Engineering a minibinder against a GNAT family acetyltransferase

The target is a GNAT family acetyltransferase from Bacillota, possibly one domain of the full protein. Its site combines the N-terminal strand with a neighboring helical surface, and the binder is an 86-residue miniprotein.

Target sequence: MLTIRPASLSDAQAIQAIYTPYVEKTAFTFEYEVPSVQEFEKRICKTLEKYPYLVAEENGQVLGYAYASTYYARTAYDWTTELSIYVAKEARGQGIGSALYTALEEELQARGYLRFLACIAVPNEASISMHEKRGYVQVAHFPKIGYKFNKWHDIVWMQKTIDGPVRKIQ

Starting binder: MKRKLTKEQLKKIDKEADKVWKEAVKKAKKLGIKPFSKRFFRSLFKIGDNDYENILKGKKVQVVMQKGDKEIKVIFDLKNLKAKLE

Here is the predicted structure of the unmutated complex.
Amino acid sequence: MLTIRPASLSDAQAIQAIYTPYVEKTAFTFEYEVPSVQEFEKRICKTLEKYPYLVAEENGQVLGYAYASTYYARTAYDWTTELSIYVAKEARGQGIGSALYTALEEELQARGYLRFLACIAVPNEASISMHEKRGYVQVAHFPKIGYKFNKWHDIVWMQKTIDGPVRKIQ
Amino acid sequence: MKRKLTKEQLKKIDKEADKVWKEAVKKAKKLGIKPFSKRFFRSLFKIGDNDYENILKGKKVQVVMQKGDKEIKVIFDLKNLKAKLE
Repeated sequence: MLTIRPASLSDAQAIQAIYTPYVEKTAFTFEYEVPSVQEFEKRICKTLEKYPYLVAEENGQVLGYAYASTYYARTAYDWTTELSIYVAKEARGQGIGSALYTALEEELQARGYLRFLACIAVPNEASISMHEKRGYVQVAHFPKIGYKFNKWHDIVWMQKTIDGPVRKIQ
Repeated sequence: MKRKLTKEQLKKIDKEADKVWKEAVKKAKKLGIKPFSKRFFRSLFKIGDNDYENILKGKKVQVVMQKGDKEIKVIFDLKNLKAKLE
């Protein structure tokens, strides 16, 4: 049975294990070194102070995670958030990413966030297509902005707009 | 996606989500756990309607809300559009 729940510090090792191949084998994250388990514990704790951090698990195994973060610190951006999602390679194509993103977006909307951003290193047609199907639109392209694996990589920003009143974030 | 929820199924989802969410919030307050929103509970019933692959169709999905060693489990039956606390 698939379980959706908040992350806890005890998930840090499993989350690191999911993230590791993204760092070591792809440009989908611009980090060069895999953060320590202790660094993941700090990130989970800090994120949960303000944002949801969700894991999907089955039979005690964490299969994916998703969280939101601050886009930028200035007050005008208080209703804007950046979403991040990672699914274990062997768990892809099983609806886990869609379940996590659906749960994350709905919780963010309930808290009062009105602009959702995704930062996507390109080419990545799977990620772009998934975001388009969820109502995101490409709003920016930064050519050759990040260097990894001896080459420059482009990113795109995709944005989803939520209709609703501007209220205090809850 | 061929699996679309009818207006009657959406009404059933709204009623069932509201009921189980109120029960979950009541228990969460007693235990000091931060509950997920009612919107979150509705979204779990609609997973198959939101671009899901058939892989999750007809399965049960569990949501766990927790703090320390305290937890609340809610099981969502996506086939029958029912949910219950454990």

All structures and binding effects described here are computed and would need experiments to confirm them. Each mutant is compared with the baseline, the best design so far.

The first mutant changes Asp51 to Leu and Gln62 to Arg. Asp51, in the binder's second helix, grazes target Lys133. Gln62, in its first strand, contacts target Met1 and Thr3 and pairs its backbone with Leu2 and Ile4. The result is a large predicted gain, and this mutant becomes the baseline. Arg62 keeps those contacts, while Leu51 has no steady partner. Binder Phe40 gains target Leu54 and binder Leu56 loses target Gly95, but these small changes hardly explain the gain.

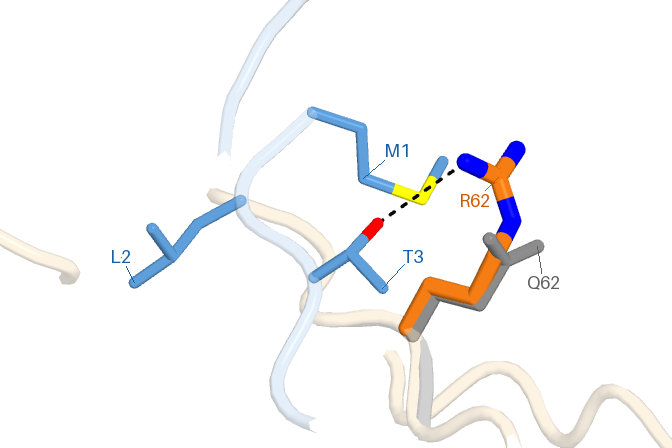
Gln62 to Arg beside target Met1, Leu2 and Thr3, with the old side chain gray, the new one orange and target residues blue. In every panel, a dashed line is a polar contact in that particular model; a bond that most other predictions lack is treated as absent in the text.

Next, helical Phe41 changes to Arg and loop residue Leu56 to Pro. Neither holds a steady target contact in the baseline. The mutant is predicted to bind more weakly and is discarded. Pro56 rests on target Leu2 and Arg41 finds no partner, while binder Ile47 loses target Ala99, perhaps reflecting a less favorable seating of the helix.

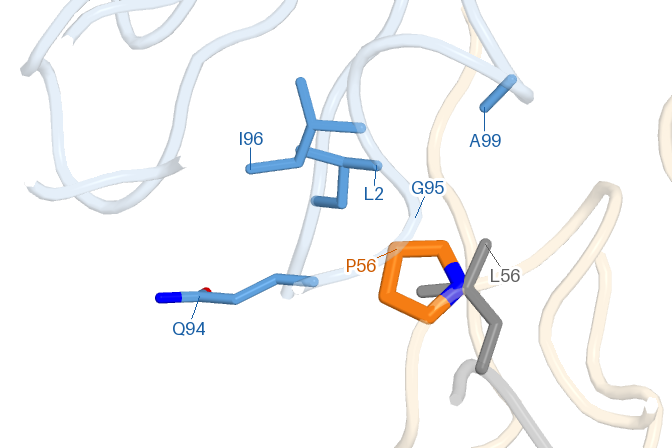
Leu56 to Pro near target Leu2, Gln94 and Gly95.

In the first strand, Val63 and Val64 both change to Ile. Val63 brushes target Ile4, while Val64 pairs with its backbone and lies against Thr3 and Arg5. A predicted loss follows. The contacts are unchanged, so the cause is unclear, though the added bulk may fit poorly.

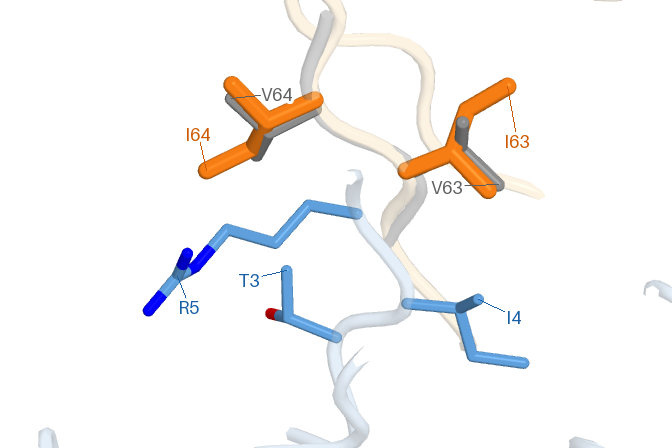
Val63 to Ile and Val64 to Ile alongside target Thr3, Ile4 and Arg5.

Another mutant changes Arg39 to Ile and Phe40 to Val in the second helix. Arg39 forms a salt bridge with target Glu106, hydrogen-bonds to Gln109 and touches Ala110. Phe40 covers target Leu54 and Ala103. Predicted binding is far weaker, and the binder cannot be placed with confidence. Short, branched side chains probably cannot replace the charge and aromatic surface removed, and they also suit helices poorly.

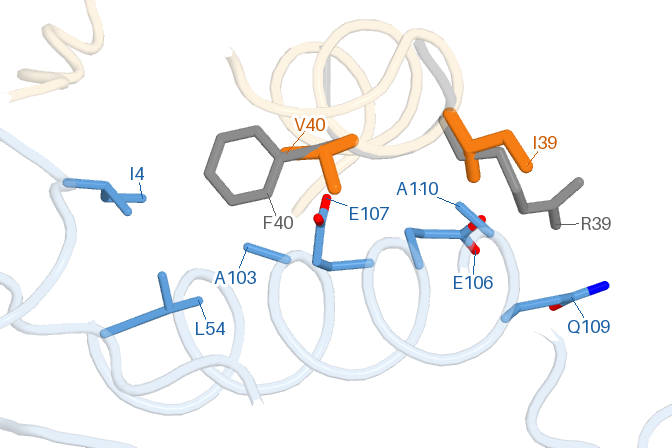
Arg39 to Ile and Phe40 to Val, laid onto the earlier pose, near target Leu54, Ala103, Glu106 and Gln109.

Lys60 to Gln is then combined with Val63 to Ile. These strand residues lie against target Met1 and just within reach of target Ile4, respectively. The predicted loss is large, although both contacts survive. Lost positive charge may matter, but Ile63 has now appeared in two weaker mutants and could also be responsible.

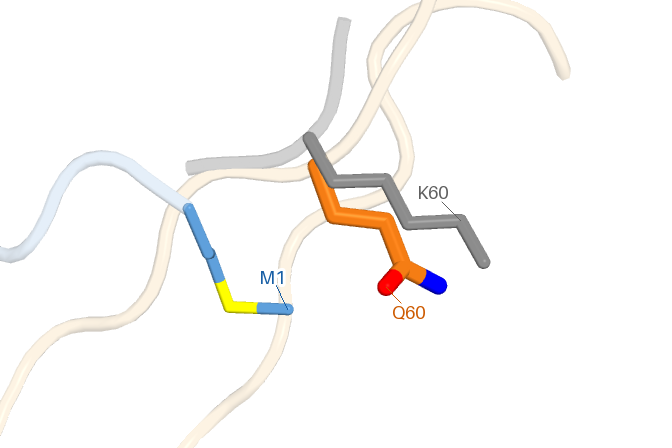
Lys60 to Gln beside target Met1.

The following mutant changes Arg39 to Gln and Phe40 to Met, replacing the partners of target Glu106 and Gln109 and of target Leu54 and Ala103. It is predicted to bind much more weakly. Gln39 only skims Glu106, and Met40 touches Ala103, Glu106 and Glu107 but misses Leu54. Binder Ser43 gains a hydrogen bond to Glu106, apparently too little compensation for the lost salt bridge and aromatic packing.

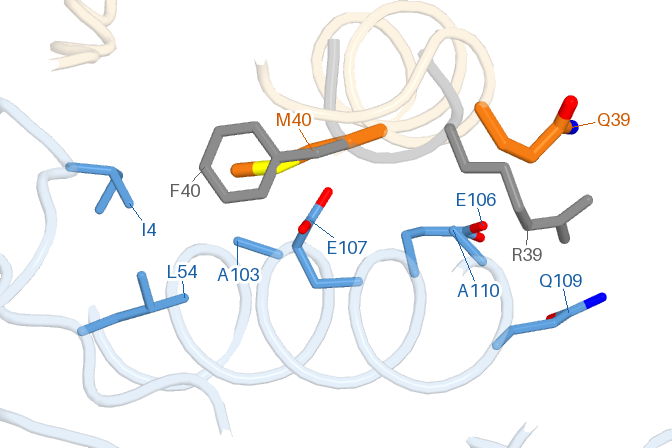
Arg39 to Gln and Phe40 to Met near target Leu54, Ala103, Glu106 and Glu107.

Phe41 to Arg is now paired with Asp49 to Ile, both at second-helix positions without steady target contacts. This gives a large predicted gain and a new baseline. Neither new side chain engages the target, but the pose shifts. Binder Ser43 hydrogen-bonds to target Glu106, and binder Lys46 and Ile47 settle against it. Binder Phe36 leaves target Pro6 and Leu54, and binder Lys34 moves away from the like charge of target Arg111. The benefit therefore seems indirect, and neither substitution can claim it alone.

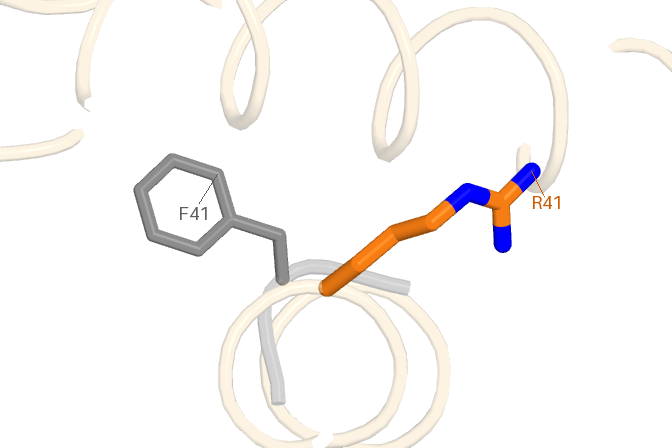
Phe41 to Arg, with the old binder laid onto the new pose and no target residue close enough to draw.

On this baseline, Phe36 and Leu56 both change to Pro. These loop residues have no lasting target contacts. The mutant is predicted to bind more tightly, and both prolines are carried forward. Pro36 stays clear of the target and Pro56 only grazes target Gln94, so the prolines may act by stiffening their loops. Pro56 earlier belonged to a weaker mutant, a reminder that a paired result cannot settle the worth of one substitution.

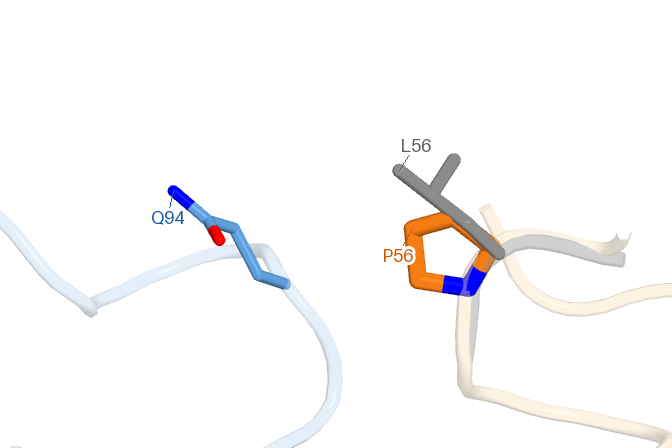
Leu56 to Pro near target Gln94.

The next substitutions are Asn54 to Tyr and Arg62 to Asp. Binder Asn54 rests on target Ser98, while Arg62 pairs with the target's N-terminal strand. A large predicted loss results. The binder adopts a different pose, with Tyr54 unengaged and Asp62 hydrogen-bonded to target Lys168 and Gln170. Aspartate is a poor strand former and may disrupt the pairing that both glutamine and arginine support.

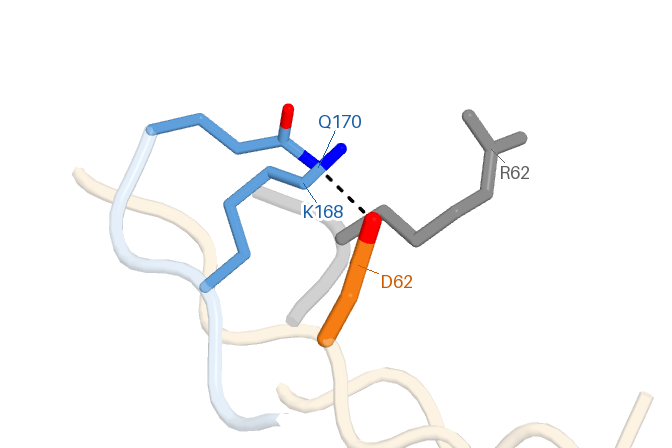
Arg62 to Asp near target Lys168 and Gln170, with the old binder laid onto the new pose.

Arg42 to Lys and Lys60 to Arg alter a helical residue with no steady partner and the strand residue on target Met1. Predicted binding is essentially unchanged, so the baseline stands. Lys42 remains free and Arg60 keeps Met1, as might be expected from exchanges between long, positive side chains.

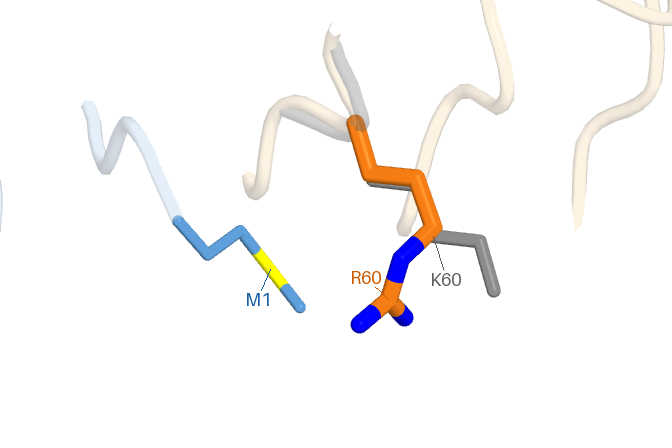
Lys60 to Arg beside target Met1.

Ser43 to Ala is tested with Lys59 to Leu. Ser43 hydrogen-bonds to target Glu106, and Lys59, in the first strand, forms a salt bridge with target Glu58. The mutant is predicted to bind far more weakly. Neither replacement can make these polar bonds, which likely explains the loss. Binder Ile55 also leaves target Leu2, and binder Gln66 loses its hydrogen bond to target Arg111.

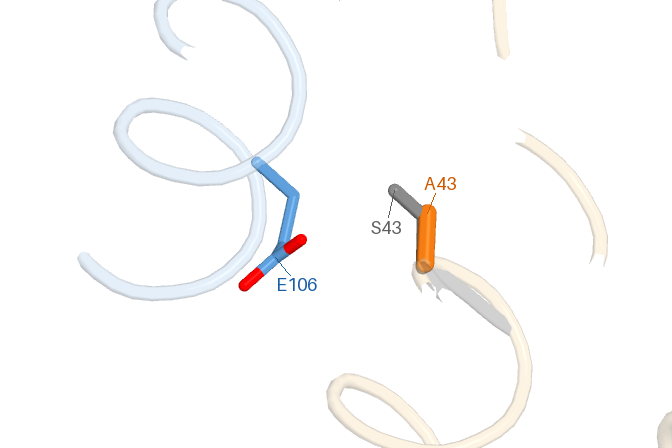
Ser43 to Ala beside target Glu106.

Asn50 to Asp accompanies Lys59 to Thr. From the second helix, Asn50 hydrogen-bonds to target Ser98, Thr102 and the backbone of Ala99, while Lys59 binds target Glu58. Here too the predicted loss is large. Neither new residue keeps a steady contact, and the bond from binder Gln66 to target Arg111 disappears. Aspartate resembles asparagine in shape but lacks its hydrogen-bond donor, which this network probably needs.

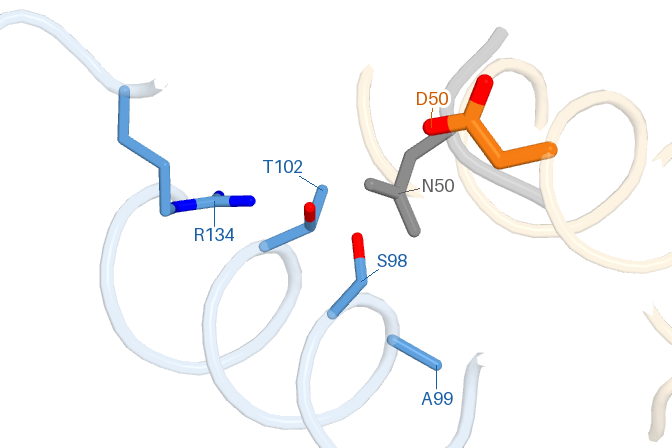
Asn50 to Asp near target Ser98, Ala99 and Thr102.

Another combination is Asn50 to Tyr with Gln66 to Arg. Asn50 holds the network just described, and strand residue Gln66 touches target Pro6 and hydrogen-bonds to Arg111. Predicted binding falls sharply. Tyr50 lies against target Thr102 and Arg134 without the hydrogen bonds, and Arg66 keeps Pro6 but brings positive charge close to Arg111. Lost bonds and repulsion may both contribute.

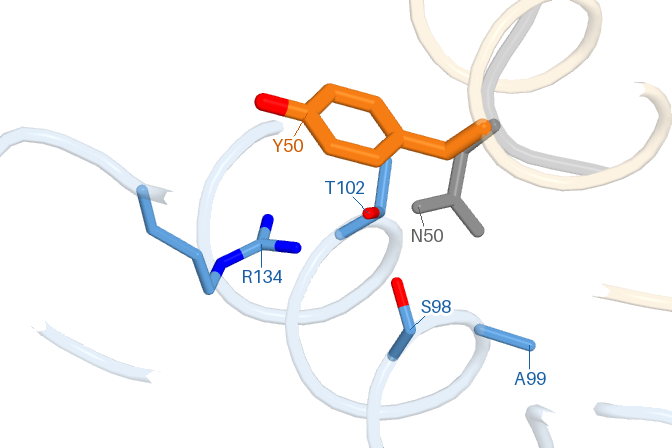
Asn50 to Tyr near target Ser98, Thr102 and Arg134.

Arg42 to Lys is next joined with Asn54 to Tyr, changing an unengaged residue and a neighbor of target Ser98. The outcome is a predicted loss. Tyr54 still touches Ser98, but binder Ile55 slips off target Leu2. Since Lys42 was tolerated earlier, the bulky tyrosine is the likelier cause.

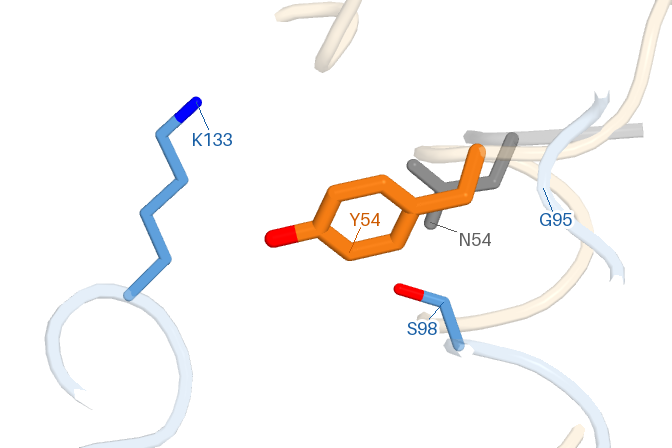
Asn54 to Tyr near target Gly95, Ser98 and Lys133.

Ser43 to Lys and Lys59 to Asn replace partners of target Glu106 and Glu58, respectively. This mutant is predicted to bind more weakly. Lys43 lies on Glu106 and forms a salt bridge with target Glu107, but the serine's hydrogen bond is gone and Asn59 has no steady partner. Packing also rearranges, with binder Ile55 and Gln66 leaving target Leu2 and Pro6. The new salt bridge apparently cannot offset these losses.

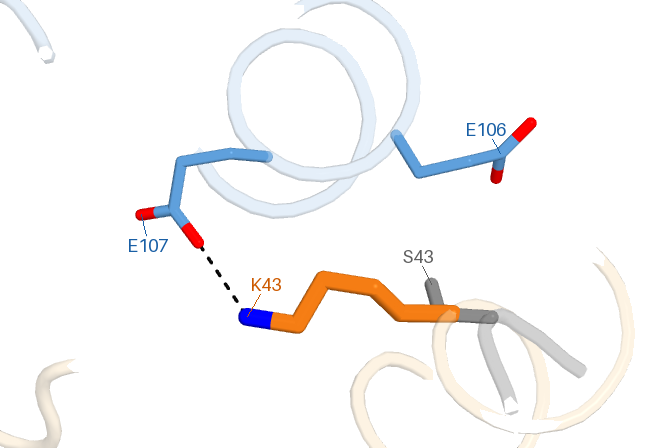
Ser43 to Lys beside target Glu106 and Glu107.

The best design is thus the baseline carrying Pro36, Arg41, Ile49, Leu51, Pro56 and Arg62. It has a confidently modelled interface and a large predicted gain over the start.

Final binder: MKRKLTKEQLKKIDKEADKVWKEAVKKAKKLGIKPPSKRFRRSLFKIGINLYENIPKGKKVRVVMQKGDKEIKVIFDLKNLKAKLE

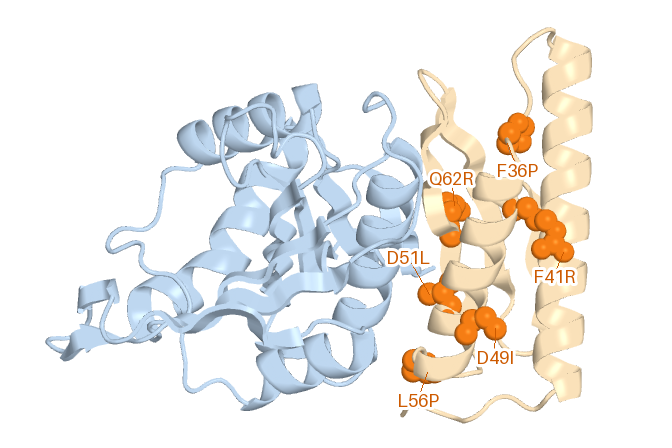
The final complex, with the target pale blue, the binder pale orange and side chains that differ from the start as orange spheres.

The predictions favor a binder that pairs a strand with target Leu2 and Ile4 and lays a helix across target Ser98 to Ala110. Along the strand, they favor Lys59 opposite target Glu58, lysine or arginine at binder position 60 against target Met1, Arg62 and Val64 for backbone pairing, and neutral Gln66 beside target Arg111. Along the helix, they favor Ser43, Lys46 and Ile47 around target Glu106, Asn50 bonding to target Ser98, Ala99 and Thr102, and compact Asn54. Binder Arg39 and Phe40 are best retained, though they were tested only in the earlier pose. Loop prolines and other substitutions outside the contact surface may help indirectly.

The predictions disfavor aspartate at binder positions 50 and 62, tyrosine at 50 and 54, isoleucine at 63, positive charge beside target Arg111, and removal of the partners of target Glu58 and Glu106. Because every mutant carries paired substitutions, these individual preferences remain inferences.